The target was a DUF5085 family protein, or possibly one domain of it, and the site spanned a strand, a helix and neighboring loops. The binder was a 125-residue nanobody, numbered here sequentially along its chain.

Target sequence: MIKQSSLVLLNLLSRKVICRDSSWYEEGEELRRLALESGVYPNGPLVMTAAEVPHEPEFTEYTVYLPVSSPLSVDGDDSPGFLEMLQLRRTLVFRHYEADEPFTHTCQMIEAYAQQHRIILDKPFYHVCLEVNGDVFFDIHAPVKEVTVK

Starting nanobody: DVQLVESGGGLVNPGGSLRLSCAASGRGFSRMITGWFRQAPGKEREFVVAISSRGTTYDAVSLEGRFTISRDNAKNTVYLQINSLRPEDTAVYYCASSESFSYRNGRLVLIRAYWGQGTLVTVSS

This is the structural model for those sequences.
């Protein structure tokens, strides 16, 4: 069931990676390790966005975000970025339970719902990764840009 | 599990040309991005050029196109053609491959890469 919601996360480490598969999840685990080694703690869910790579349809450019307990100053070309706040004031959200199903099907369902209800969505969609008892699922947030008026 | 072996390094006169080879063994090489990196004495390793599995090339901005990468998937081999060699091109040249990378401002970084042992190129001064 698609719901209206919001998403607010503070103090996020970020990293962009171009890869083929779900290797972005390993980037998330590396961000956790970096945080702990740096004396800060992960305190929220891993978040991922995806974009196409020009001329490389087999690759996806992922941005991975990890909320941490306090700001972390990072330097160097290989260092993660830092985002003080990720704020989506209004979203359409749908929970994606099936780890084997592609996100594109869920994203298409959200887009169809938005079209039916005359809601204009922004990009990118934010995939909030949740883990319960070893099972992984995602809340997919589609930012609302505007609601059209007849 | 990819293993990479570079070859073709040696002593070359300025203005000459050299072709380096990177031979791969193991599964998955044909689906990886493969790049050449170099490290001159006393300097940090730097990106030179890379080629994706589809043949898209990524060049370091500072190298003026003197470095050409190509790929032969039938032989699991990537080549680096170096033209108009200069003394400042003296370095150990490394081949590396990965399924994951970033690319920004003419710089490519491989993530969890498999690395070769390197081949020395010396350009006489």
């Amino acid at each position: 069931m698609i719901k209206q919601s919001s998403l607010v996360l503070l103090n996020l480490l970020s990293r962009k990676v171009i890869c083929r598969d779900s290797s972005w999840y390993e980037e998330g685990e590396e961000l956790r390790r970096l945080a702990l080694e740096s004396g800060v703690y992960p305190n929220g869910p891993l978040v991922m966005t995806a974009a196409e790579v020009p001329h490389e349809p087999e690759f996806t450019e992922y941005t991975v975000y990890l909320p941490v307990s306090s700001p972390l100053s990072v330097d160097g070309d290989d260092s993660p970025g830092f985002l003080e706040m990720l704020q989506l004031r209004r979203t359409l959200v749908f929970r994606h339970y099936e780890a084997d199903e592609p996100f594109t099907h869920t994203c298409q369902m959200i887009e169809a719902y938005a079209q039916q209800h005359r809601i204009i969505l922004d990009k990118p969609f934010y995939h909030v990764c949740l883990e319960v008892n070893g099972d992984v699922f995602f809340d997919i947030h589609a930012p609302v840009k505007e609601v059209t008026v007849k | 599990d990819v293993q990479l072996v570079e070859s073709g390094g040696g002593l070359v006169n300025p203005g000459g040309s050299l072709r380096l080879s990177c031979a791969a063994s193991g599964r998955g090489f044909s689906r990886m991005i493969t790049g050449w990196f170099r490290q001159a004495p006393g300097k940090e390793r730097e990106f030179v050029v890379a080629i994706s599995s589809r043949g898209t090339t990524y060049d370091a901005v500072s190298l003026e196109g003197r470095f050409t990468i190509s790929r032969d998937n039938a032989k699991n081999t990537v080549y680096l053609q170096i033209n108009s060699l200069r003394p400042e091109d003296t370095a150990v040249y490394y081949c590396a491959s990965s399924e994951s990378f970033s690319y920004r401002n003419g710089r490519l970084v491989l993530i969890r890469a498999y690395w070769g042992q390197g081949t020395l190129v010396t350009v006489s001064s």

On the target, the strand ran from R15 to C19, the helix supplied S23, E26 and E27, and the loops added R20, V53, H55, E56, P57, F59, D77 and D78. All structures and binding outcomes here are predictions, with no affinity measurements behind them. Each step mutated the working design, the best so far, and was compared with it.

The first step, S52D+S102G+R112N, was predicted to bind far worse. In the binder, S52 of CDR2 had hydrogen-bonded to target E56, while in CDR3, S102 had grazed target K16 and R112 had formed salt bridges with target E26 and E27. The variant could not be placed reliably, but adding an acid beside E56 and removing a positive charge beside the helix were both plausible costs.

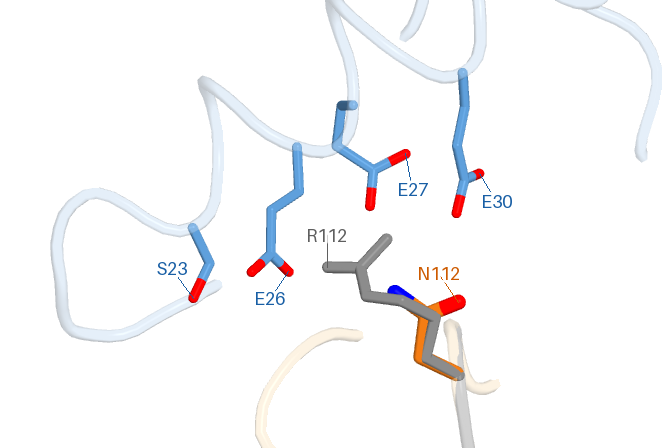
R112N overlaid on the earlier pose near target E26 and E27, with the old side chain gray, the new one orange and target residues blue. Dashes in these pictures mark polar contacts in a single prediction; the discussion ignores those that don't recur across predictions.

R112Q alone was strongly disfavored by the calculation and left the binding mode uncertain. Glutamine can hydrogen-bond but carries no charge, which suggested that the target's E26 and E27 needed a positive partner.

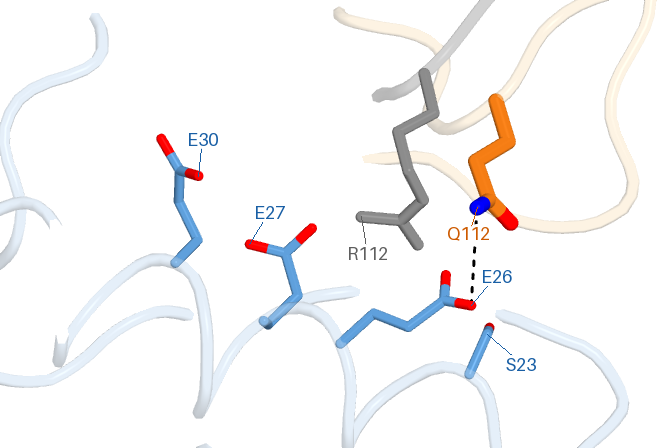
R112Q beside target S23, E26, E27 and E30.

Next, E99F+V109K underperformed badly in silico. Both CDR3 residues had been peripheral, E99 brushing target I18, C19, R20 and F59, and V109 brushing target D78. With no dependable model of the complex, the contacts could not explain the drop.

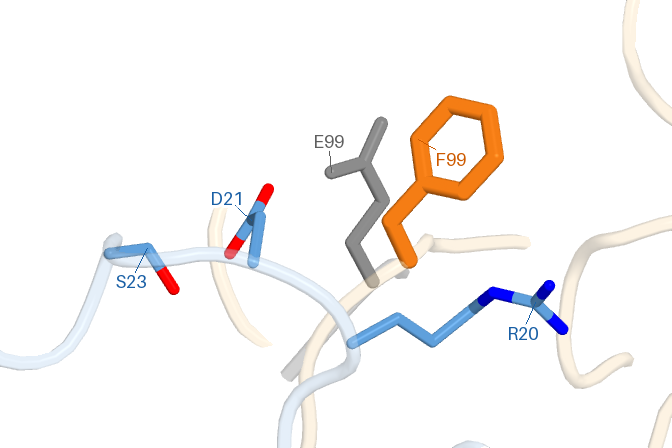
E99F near target R20, D21 and S23.

S100N+I111D was inferior by the score. In CDR3, S100 had sat lightly against the target's strand and S23, and I111 had rested on target V17 and E27. The new pose was unresolved, though an aspartate would probably suit neither a greasy valine nor another acid.

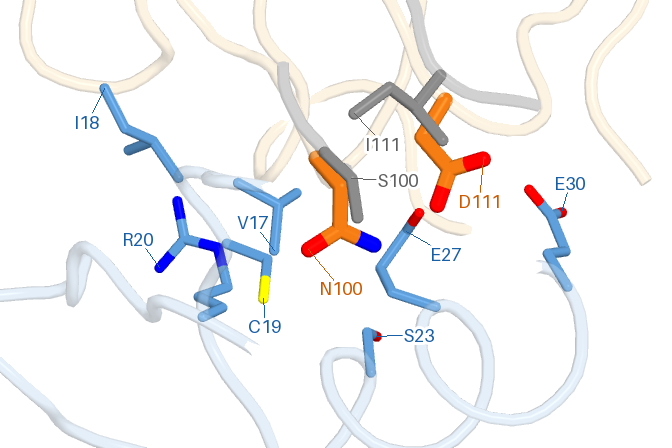
S100N+I111D overlaid on the earlier pose, near target V17, C19, S23 and E27.

The pair R54K+F101L was expected to reduce affinity sharply. R54 in CDR2 had lain against target E56 and P57, while F101 in CDR3 had covered target I18 and F59 and made a backbone hydrogen bond with I18. Even these conservative swaps gave no trustworthy pose, and their effects could not be separated.

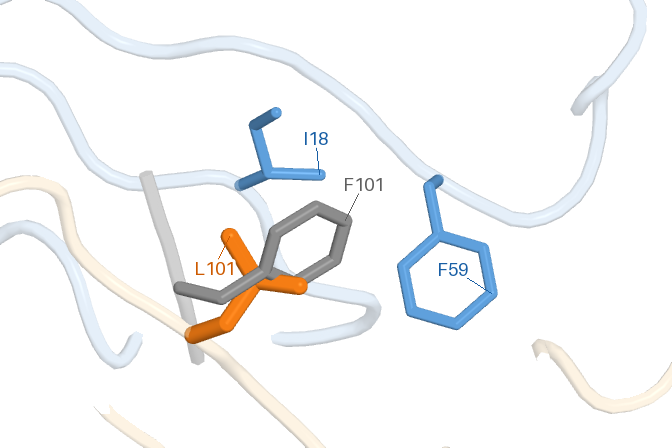
F101L beside target I18 and F59.

F101R came out about level by the score, so the working design stayed. Arginine kept the backbone bond and packing with target I18, and traded F59 for a salt bridge to target E56. Elsewhere, binder R54, S100 and S102 gained polar contacts, while R31 and T56 lost hydrogen bonds. The gains and losses seemed to cancel.

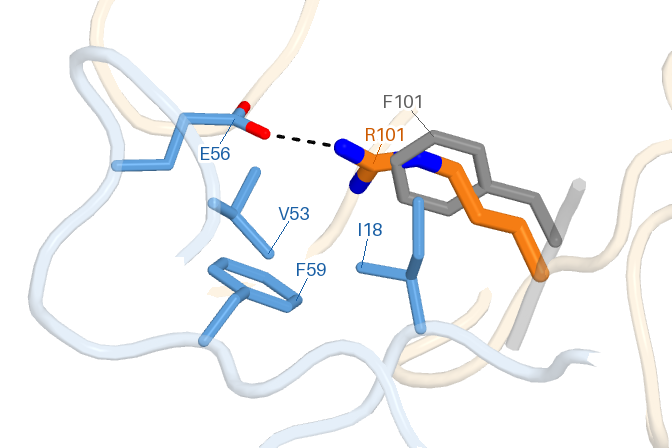
F101R among target I18, V53, E56 and F59.

S52K+R54Y+T56L was predicted to bind much worse, and its position on the target was unclear. All three CDR2 residues had met target E56, with S52 and T56 hydrogen-bonding to it. Replacing those small hydroxyl side chains with larger ones may have spoiled the fit, even with lysine's complementary charge.

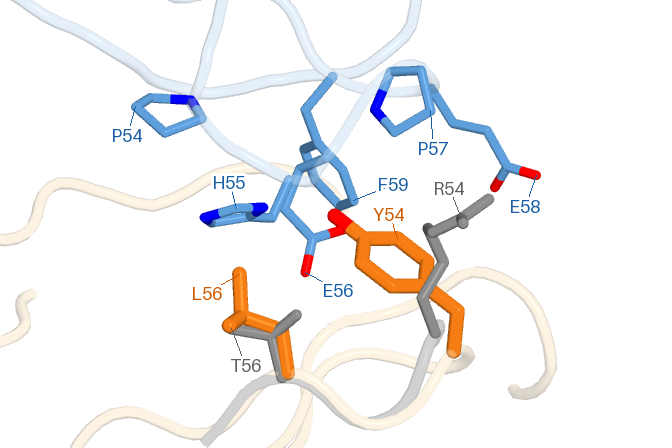
R54Y+T56L overlaid on the earlier pose, along the target loop from P54 to F59.

The calculation also heavily disfavored E99Y+R112T, which yielded no credible pose. Tyrosine added bulk where the binder had only skimmed the target, and threonine could not replace the salt bridges to target E26 and E27. As with R112Q, the lost charge was a likely contributor.

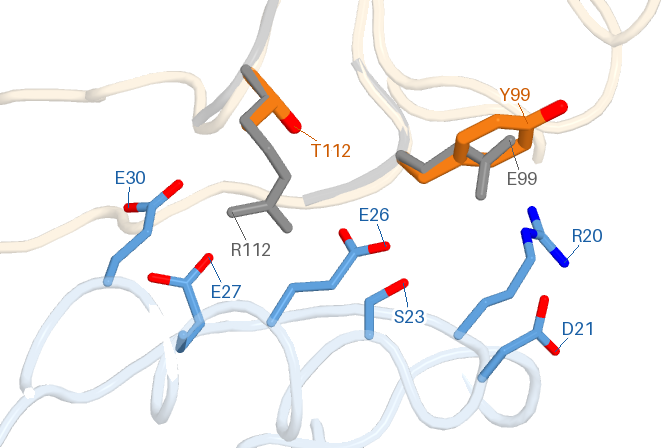
E99Y+R112T overlaid on the earlier pose, near target R20, S23, E26 and E27.

S52T was expected to enhance affinity and became the working design. Threonine preserved the hydrogen bond to target E56 and also packed against that residue, as binder T56 now did too. The extra methyl group probably snugged the fit without sacrificing the hydroxyl.

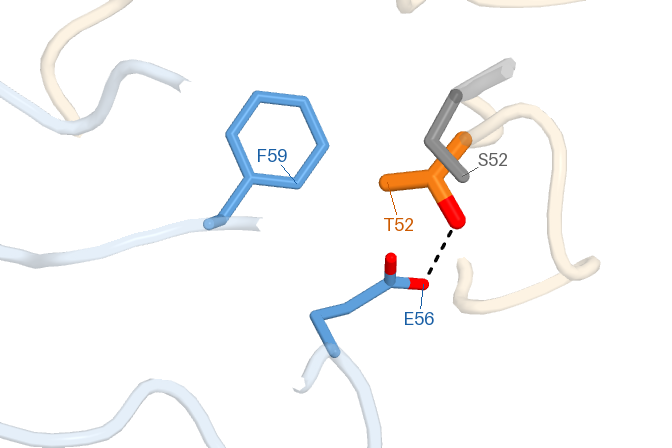
S52T beside target E56 and F59.

R31T+S100V+Y103I outperformed that design in silico and was carried forward. In CDR1, T31 kept the backbone hydrogen bond to target R20 while removing a positive charge that had sat close to it. In CDR3, V100 settled against target V17 and C19, I103 grazed target I18 where tyrosine had made no lasting contact, and S102 gained a hydrogen bond to the backbone of target K16. Less repulsion may have helped, but no mutation was tested alone.

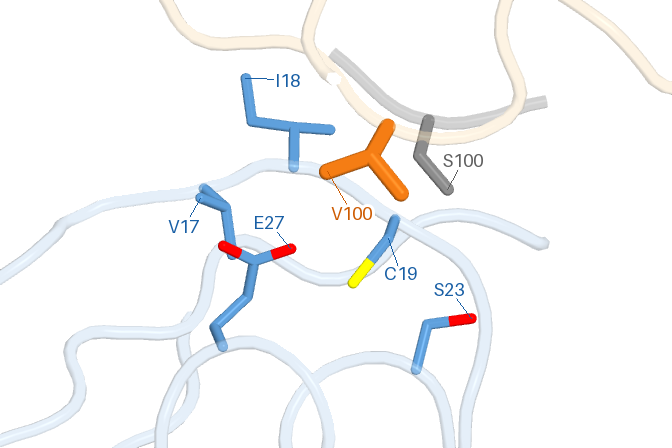
S100V near target V17, I18, C19 and S23.

T52H+R112N was far inferior by the score. Histidine leaned on target E56 and F59 but lost threonine's hydrogen bond, although binder S53 picked one up with E56. N112 had no persistent contact in place of the salt bridges to the target helix. Either loss could have mattered.

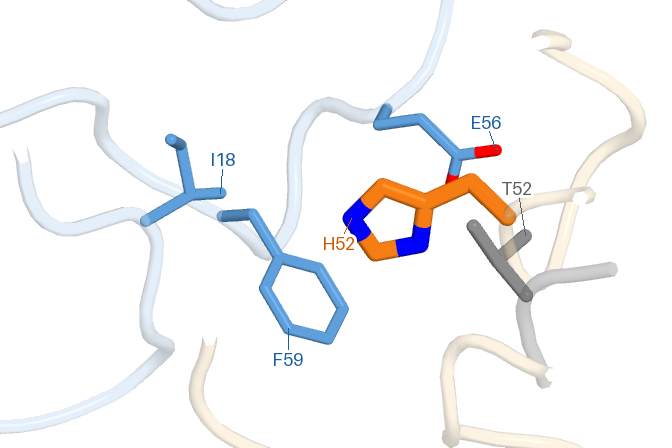
T52H beside target I18, E56 and F59.

With V100S+R107N, the nanobody was predicted to bind better, and this became the working design. Restoring serine gave up the packing on target V17 and C19 for a light touch. R107 in CDR3 had paired with target D78 at the start, but by now had no stable contact, and N107 made none either. The contacts did not explain the gain, though it cast doubt on valine's part in the earlier one.

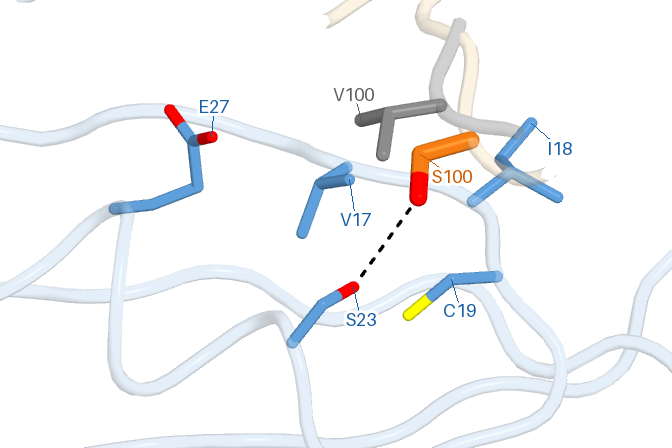
V100S near target V17, I18, C19 and S23.

R54S+E99R underperformed by a wide margin in silico. S54 hydrogen-bonded to target E56 but gave up arginine's packing on E56 and P57. R99 made only glancing contacts, one with target R20. Lost packing and like charges were both possible causes.

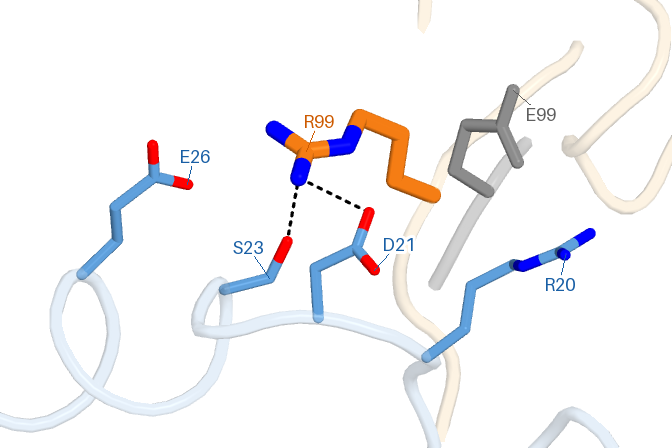
E99R near target R20, D21, S23 and E26.

On its own, R112N was expected to reduce affinity greatly. Asparagine merely brushed target E26, and the salt bridges from this position vanished. New ones, from binder R104 to target E27 and binder R54 to target E58, evidently did not compensate, reinforcing the case for arginine here.

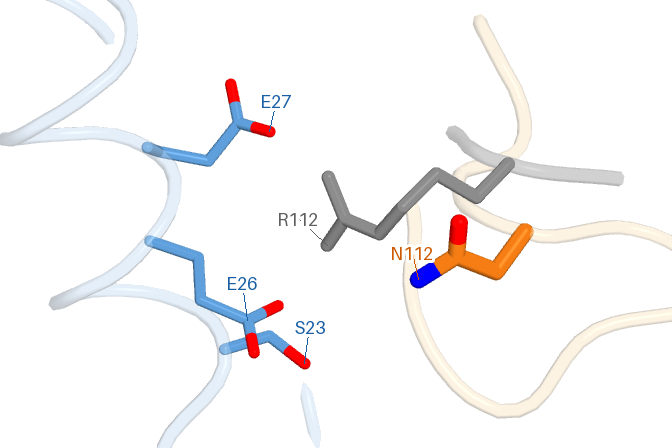
R112N beside target S23, E26 and E27.

S100G+S102T was predicted to bind far worse. T102 kept the hydrogen bond to the backbone of target K16, while G100 lost faint contacts with target V17 and S23. So small a change in contacts explained little, although glycine may have loosened CDR3.

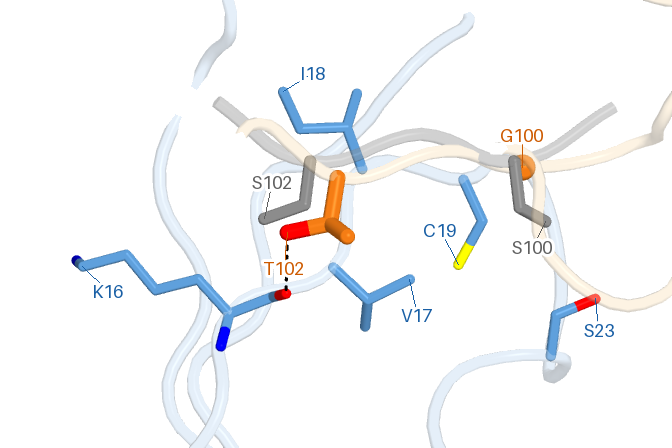
S100G+S102T along target K16 to C19 and near S23.

The best design overall was the one left by V100S+R107N, differing from the start by R31T+S52T+Y103I+R107N. It was far superior to the start by the score, with a moderately confident modelled interface.

Final nanobody: DVQLVESGGGLVNPGGSLRLSCAASGRGFSTMITGWFRQAPGKEREFVVAITSRGTTYDAVSLEGRFTISRDNAKNTVYLQINSLRPEDTAVYYCASSESFSIRNGNLVLIRAYWGQGTLVTVSS

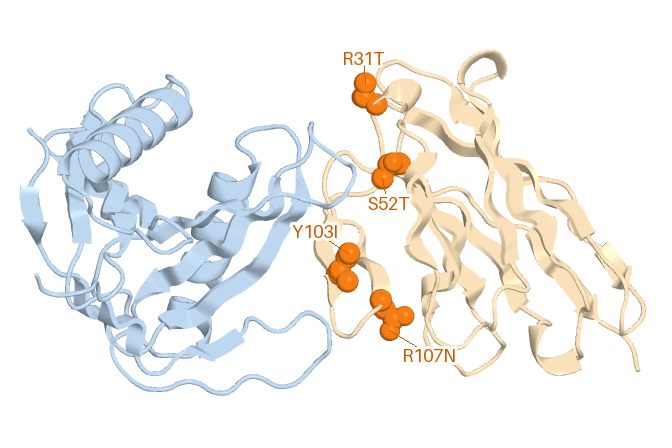
The final complex, with the target pale blue, the binder pale orange and side chains that differ from the start as orange spheres.

For this target, the predictions favored arginine at binder position 112, facing target E26 and E27, and every variant with a neutral residue there fell far behind. They also favored small hydroxyl side chains around target E56, especially threonine at binder position 52, alongside binder R54 and T56. Along the target strand, binder F101 and S102 hydrogen-bonded to the backbone and I111 covered target V17. Position 101 accepted phenylalanine or arginine, both long enough to reach the target's E56–F59 loop. With less certainty, since these mutations came in groups, the predictions argued against bulky or acidic residues at binder position 52, large ones at 99, glycine at 100, an acid at 111, and positive charge beside target R20.